Target, a cyanobacterial acyl carrier protein: MSNQPLTTLEKSTITSEIVSLILANVRDIAEEQDIEISDNLDENTPLFGKHGLFDSLGLVSLVVAVEEAIADKYGVTVSLADEKAMSQKHSPYRNISSLAEYASSLIPTET

Starting binder, a nanobody: QVQLVESGGGLVQPGRSLRLSCAASGYSSSFLLMAWYRQAPGKQRELVASILWGGITEYADSVKGRFTISRDNGKNTVYLQMNSLKPEDTAVYYCNVNVTNYWGQGTQVTVSS

Modelled complex:
């Protein structure tokens, strides 16, 4: 019961919340750009690159919208569109899950 | 806050070339997307070209084959090489980073006989 760090449980919840934020923004951006999306949109949906939903403008629009949503929800400023993000060994822009995991890693567990 | 300084515009004859530059500052890191827009009198600002950090480019149909966008990530600077200029290219040219609402003063390009 008590041996699991509180931060591990809180981080898992944050990641799930960020997946939801990203899904909502993916739907908004896709509608704006007349991109057809599946009813089965989920965290494994590719965002950019081979089979990705978005071109460069769409990807960056999504990333900026997610940064704003995180600031609104968690009160912190994170960057998802800088050299640190772009130089990750595994691209955070590949799919919704990878973006959410990267964004979650930038959110402090105490505010 | 982002500061954008466009340069390289001028008055040229049709068929000539110009090279625009834009230095971006105010961030401590590089920008994922850099882009050029233009606005002609009485028209809305339109995307001309964009380039991602990794070098992937996109162009408006009206400039494909004539314009080339490039960037120097070490200087946070984006360039637009404009060849075979036409009177229809006359506009104020603006750079932009990461689809923000921050705009510089732009640089005037006038293509006239």
């Amino acid at each position: 019961m008590s041996n699991q760090p509180l931060t591990t449980l809180e981080k898992s919840t944050i990641t799930s919340e960020i997946v939801s934020l990203i899904l909502a923004n993916v739907r908004d951006i896709a509608e704006e750009q007349d991109i057809e999306i599946s009813d089965n949109l989920d965290e494994n949906t590719p965002l950019f690159g081979k089979h990705g939903l978005f071109d460069s403008l769409g990807l960056v629009s999504l990333v900026v919208a997610v940064e704003e949503a995180i600031a609104d929800k968690y009160g912190v400023t994170v960057s998802l569109a800088d050299e640190k993000a772009m130089s990750q060994k595994h691209s955070p822009y590949r799919n919704i899950s990878s973006l959410a995991e990267y964004a979650s890693s930038l959110i402090p567990t105490e505010t | 806050q982002v500061q954008l300084v466009e340069s390289g515009g001028g008055l040229v004859q049709p068929g000539r070339s110009l090279r625009l530059s834009c230095a971006a500052s105010g961030y401590s890191s590089s920008f994922l997307l850099m882009a050029w827009y233009r606005q002609a009198p009485g028209k809305q600002r339109e995307l001309v070209a964009s380039i991602l950090w990794g070098g992937i480019t996109e162009y408006a149909d009206s400039v494909k084959g004539r314009f080339t966008i490039s960037r120097d990530n070490g200087k946070n600077t984006v360039y637009l090489q404009m060849n075979s200029l036409k009177p229809e290219d006359t506009a104020v040219y603006y750079c932009n980073v990461n689809v923000t609402n921050y705009w510089g003063q732009g640089t005037q390009v006038t293509v006239s006989s």

The site comprises the target's helical residues S56, L57, L59, V60, S61, V64, E83 and M86 and its loop residues F48, D55, A81, D82 and Y93. Numbering is sequential along each chain, with no antibody scheme applied, and residues are the binder's unless assigned to the target. All structures and binding effects come from computation, not measurement. Each mutant is compared with the parent sequence, the best design up to that point, and only improvements are carried forward.

## Mutant 1

S28T+F31P alters CDR1, where S28 has no steady contact and F31 grazes target A81 and M86. The predicted effect on binding is favorable, and this becomes the parent sequence. T28 and P31 contribute little contact, but hydrogen bonds appear from S29 to target D82 and from the S30 and L32 backbones to those of target E83 and A81. Proline may stabilize a suitable loop shape, although neither change is tested alone.

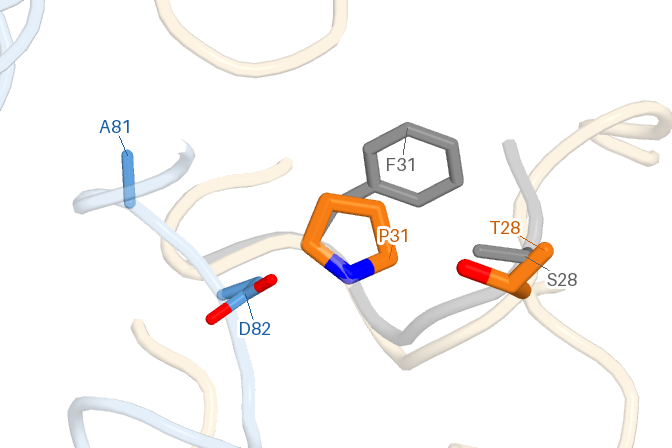
F31P and S28T near target A81 and D82, with old side chains gray, new ones orange and target residues blue. Only one of the repeated predictions is pictured each time, with dashes for its possible hydrogen bonds; only those that persist from model to model count as bonds in the text.

## Mutant 2

L33I+N98L replaces L33 (CDR1), which rests on target S56, L57 and V60, and N98 (CDR3), which meets target V60 and hydrogen-bonds to the target A81 backbone. In the model, the pair appears to compromise binding severely. No reliable pose emerges. Leucine cannot make asparagine's side-chain bond, and isoleucine's branching may fit poorly.

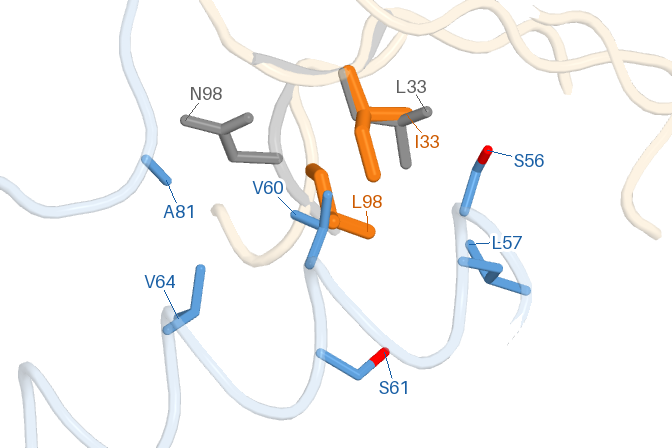
N98L and L33I, overlaid on the earlier pose, with target L57, V60 and A81.

## Mutant 3

S30L+W53L changes S30, which lies against target E83, and W53 (CDR2), which covers target E83 and M86. In predicted binding, it improves on the parent sequence and replaces it. Both leucines retain their predecessors' contacts, and S29 now also packs against target D82. The contacts offer little explanation, though the loops may sit more snugly.

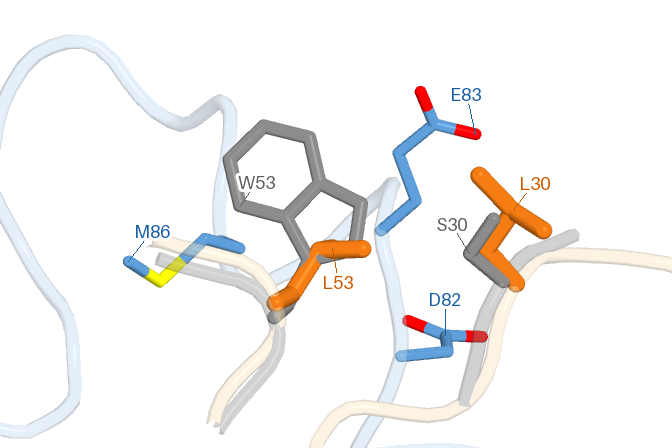
W53L and S30L with target D82, E83 and M86.

## Mutant 4

L33V+E58L shortens L33, on target L57 and V60, and replaces E58 (CDR2), which lies near the like-charged target D55 and hydrogen-bonds to the side chain and backbone of target S56. The variant is predicted to reduce affinity sharply. Its placement is uncertain. Losing the glutamate's bonds may outweigh any relief from repulsion, and valine may reach too little of the helix.

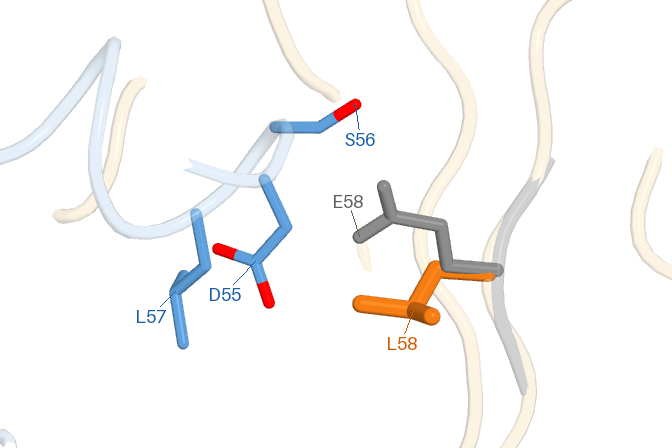
E58L, overlaid on the earlier pose, with target D55, S56 and L57.

## Mutant 5

L30S+N98H restores serine in place of L30, beside target E83, and replaces the N98 that bonds to target A81. The computed effect is strongly unfavorable. The model finds no convincing complex. Since earlier designs dock with S30, suspicion falls more on histidine, whose ring may not reproduce asparagine's bonding geometry.

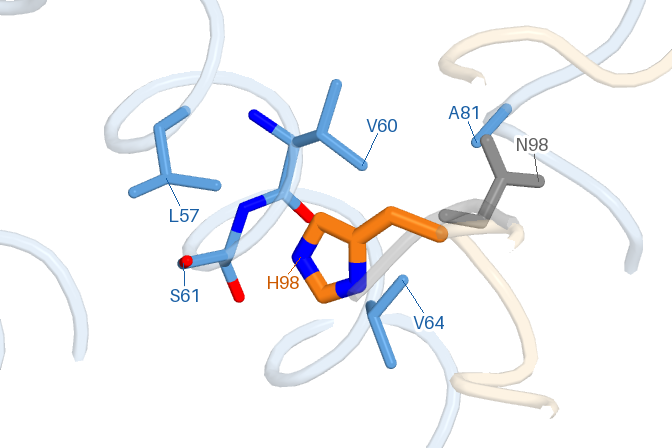
N98H, overlaid on the earlier pose, with target V60, V64 and A81.

## Mutant 6

L30Q+N98D alters the same contacts with target E83, V60 and A81. Modelling suggests that it greatly weakens binding. No dependable pose results. Aspartate matches asparagine in size but cannot donate a side-chain hydrogen bond, and its charge may suit target V60 poorly. Q30 could also contribute.

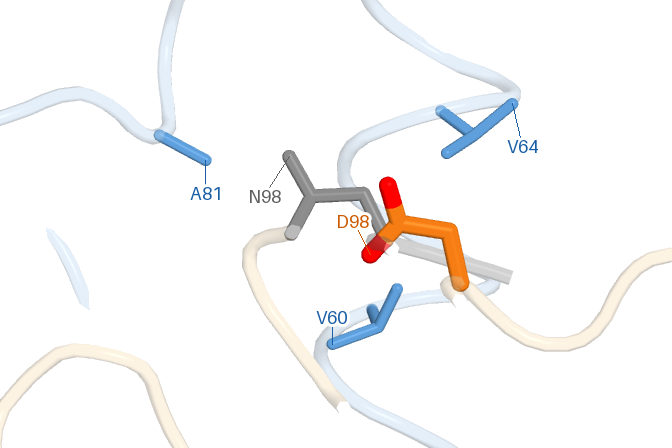
N98D with target V60, V64 and A81.

## Mutant 7

S29A+L53N removes the S29 hydroxyl, bonded to target D82, and the L53 contact with target E83 and M86. Predicted binding takes a large step backward from the parent sequence. The binder has no well-defined position. Alanine cannot supply the bond, and polar asparagine is probably a poor partner for methionine.

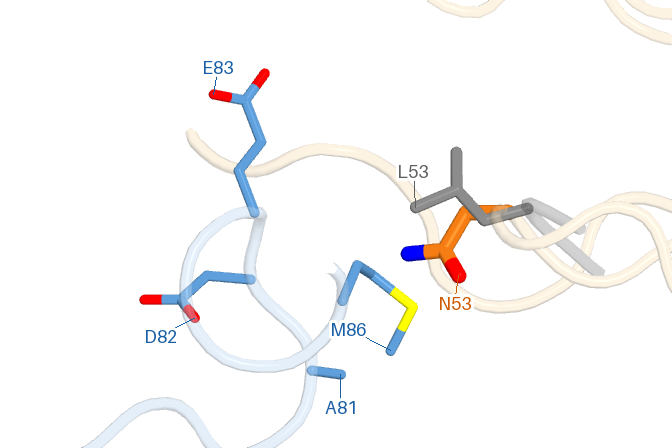
L53N with target D82, E83 and M86.

## Mutant 8

L53V+I56M exchanges two hydrophobic CDR2 residues, L53 on target E83 and M86 and I56 on target F48. The variant is computed to be roughly affinity-neutral and is not retained. V53 and M56 keep the same partners, suggesting some latitude in side-chain shape.

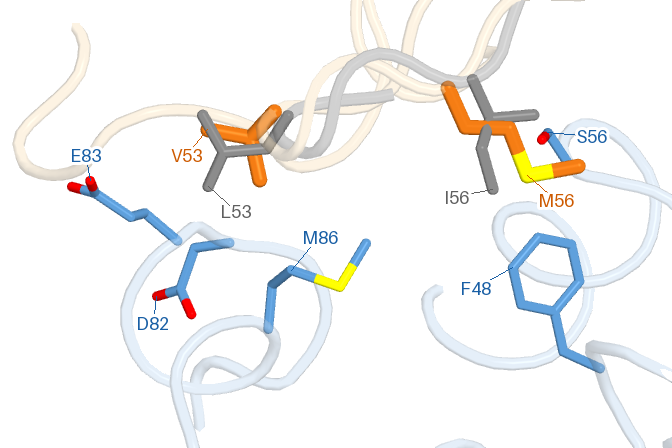
L53V and I56M with target F48, E83 and M86.

## Mutant 9

L30S+V99F shrinks L30, against target E83, and enlarges V99 (CDR3), against target L57 and V60. The predicted effect is highly unfavorable. Both positions keep their partners, and S30 adds a hydrogen bond to target E83. However, S29 loses its bond to target D82, L33 leaves target L57, and E58 no longer packs against target S56. The larger ring may displace the binder.

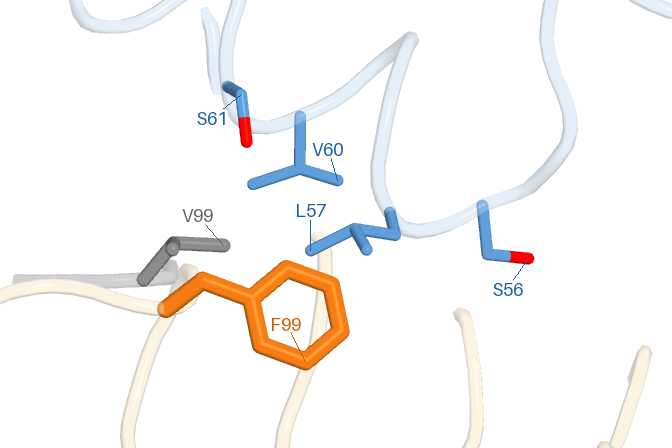
V99F with target S56, L57, V60 and S61.

## Mutant 10

S29Y+S50M enlarges S29, bonded to target D82, and S50 (CDR2), which only brushes target S56. In the calculation, this appears to compromise binding. Y29 lies against target D82 and K84 without the hydrogen bond, and M50 reaches target S56 and L57. Meanwhile, L33 loses target L57, and E58 loses its contact with target D55 and its bond to the target S56 backbone. Added bulk seems to disturb more useful interactions.

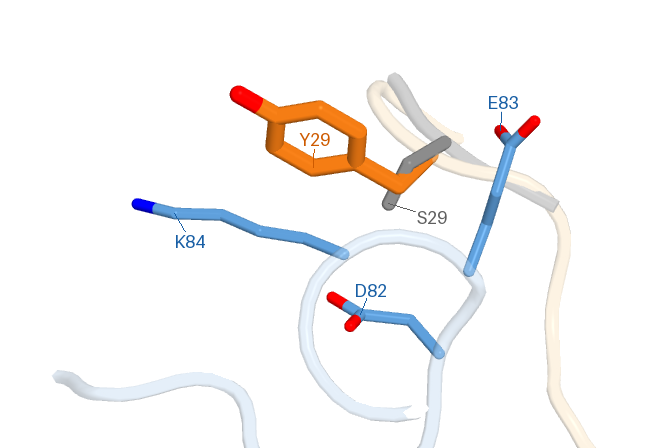
S29Y with target D82, E83 and K84.

## Mutant 11

G54Y+E58Y replaces G54 (CDR2), scarcely in contact with target M86, and E58, bonded to target S56. Predicted binding falls far below that of the parent sequence. No credible pose is found. Tyrosine may fail to reproduce the glutamate's bonds, and the loop may need glycine's flexibility.

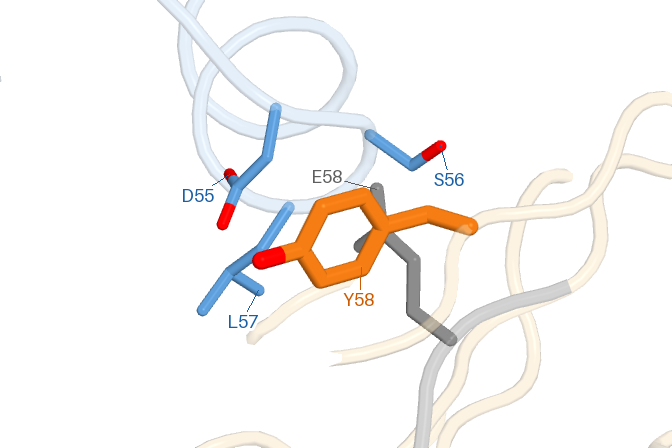
E58Y with target D55, S56 and L57.

## Mutant 12

L30Y+I56L changes the residues lying against target E83 and F48, respectively. The variant is expected to lower affinity substantially. Y30 and L56 preserve those contacts, including the backbone bond to target E83, and only the packing of S29 against target D82 disappears. The contacts do not account for so large a decline.

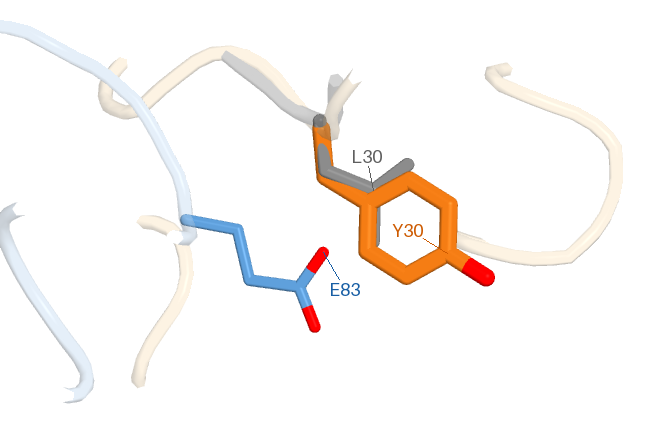
L30Y with target E83.

## Mutant 13

L33F+T100S changes L33, on target L57 and V60, and T100 (CDR3), which has no stable contact. The computed effect is favorable, making this the parent sequence. F33 spans target S56, L57 and V60, while L32 gives up target V60 and V99 gives up target L57. The ring probably covers this largely hydrophobic patch better, although an indirect effect of S100, still without steady contact, remains possible.

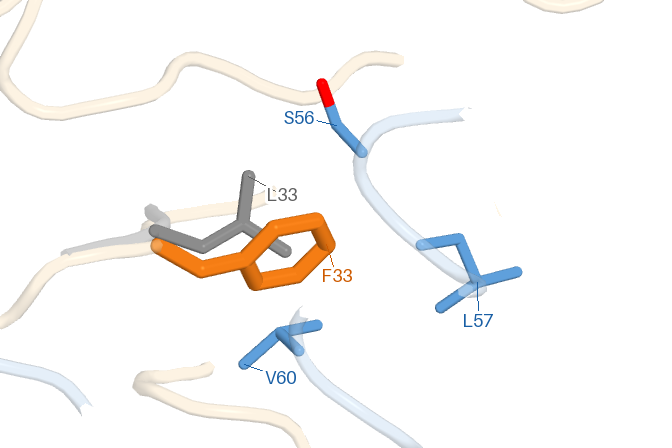
L33F with target S56, L57 and V60.

## Mutant 14

L32H+F33Y alters L32, which meets target A81 and Y93 and forms a backbone bond with the former, and F33, on target S56, L57 and V60. According to the model, binding suffers badly. The complex cannot be placed with confidence. Both changes add polar groups that may be costly to bury here.

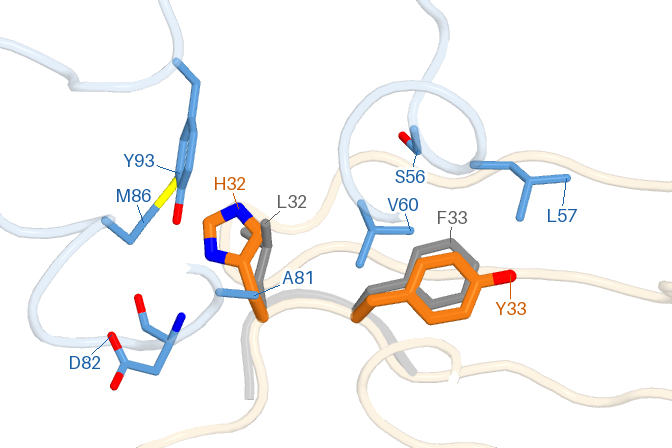
L32H and F33Y, overlaid on the earlier pose, with target L57, V60, A81 and Y93.

## Mutant 15

L52F+V99L enlarges L52 (CDR2), against target F48 and S56, and V99, against target V60. In predicted binding, it is a major step back from the parent sequence. No trustworthy pose emerges. Hydrophobicity is preserved, so crowding at either position is plausible.

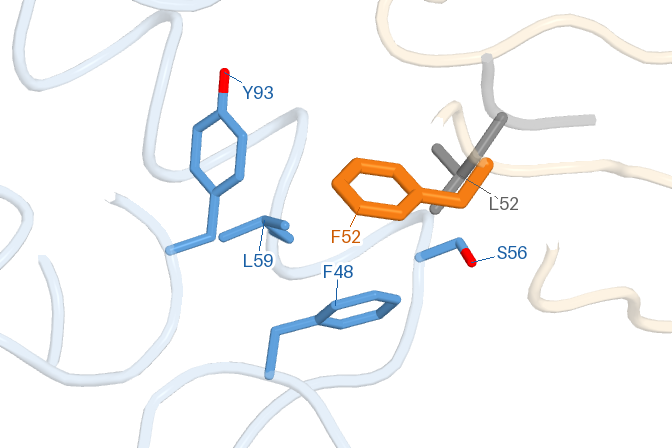
L52F with target F48, S56, L59 and Y93.

## Mutant 16

L32F+F33L swaps the leucine beside target A81 and Y93 with the phenylalanine on target S56, L57 and V60. The variant is predicted to cut affinity markedly. L33 keeps the helix contacts, F32 additionally reaches target V60 and M86, and V99 regains target L57. However, the hydrogen bonds from positions 29, 30 and 32 vanish, as does the L30 contact with target E83. A ring at position 32 may push CDR1 out of register.

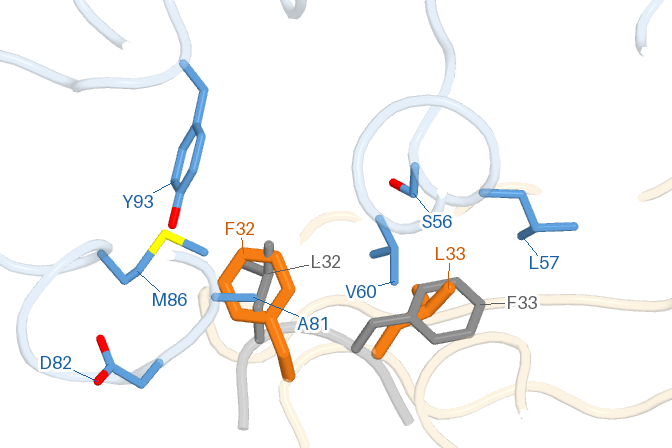
L32F and F33L with target L57, V60, A81, M86 and Y93.

## Mutant 17

S50L+E58H replaces S50, at the edge of target S56, and E58, doubly bonded to that residue. The modelled effect is very unfavorable. The pose is unresolved. Histidine may not replace the carboxylate's bonds, and leucine may crowd the site.

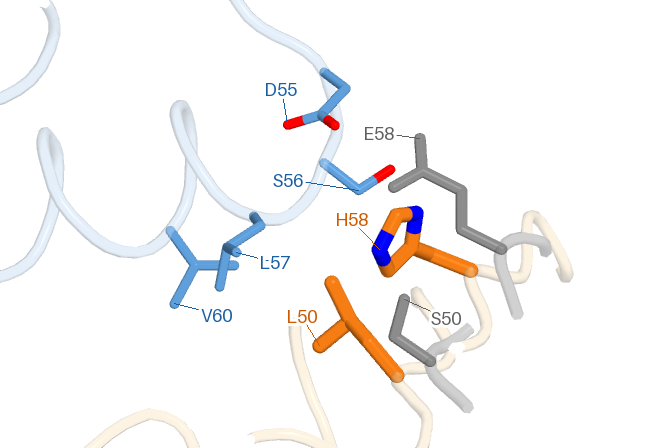
E58H and S50L with target D55, S56, L57 and V60.

## Final design and target preferences

The best design, mutant 13, carries S28T+S30L+F31P+L33F+W53L+T100S. It has a confidently modelled interface and is predicted to bind far better than the starting nanobody.

Final sequence: QVQLVESGGGLVQPGRSLRLSCAASGYTSLPLFMAWYRQAPGKQRELVASILLGGITEYADSVKGRFTISRDNGKNTVYLQMNSLKPEDTAVYYCNVNVSNYWGQGTQVTVSS

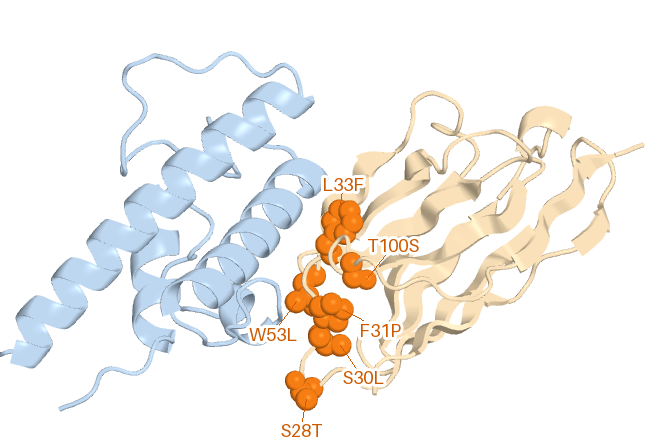
The whole final complex, with the target pale blue, the binder pale orange and side chains differing from the start as orange spheres.

The predictions favor hydrophobic cover for target L57 and V60, supplied by F33, V99 and framework L47. They also favor L32 against target A81 and Y93, L52 and I56 against target F48, and L30 and L53 against target E83, with L53 also meeting target M86. V53 with M56 serves about equally well.

The favored polar anchors are S29 to target D82, N98 to the target A81 backbone, and E58 to target S56 despite the nearby negative charge. With P31 in the loop, the backbones at positions 30 and 32 also bond to target E83 and A81.

Because changes come in pairs, individual assignments remain inferences. Overall, the predictions argue against replacing S29, E58 or N98, adding polarity at 32, 33 or 53, shifting to isoleucine or valine at 33, and adding bulk at 32, 50, 52, 54 or 99.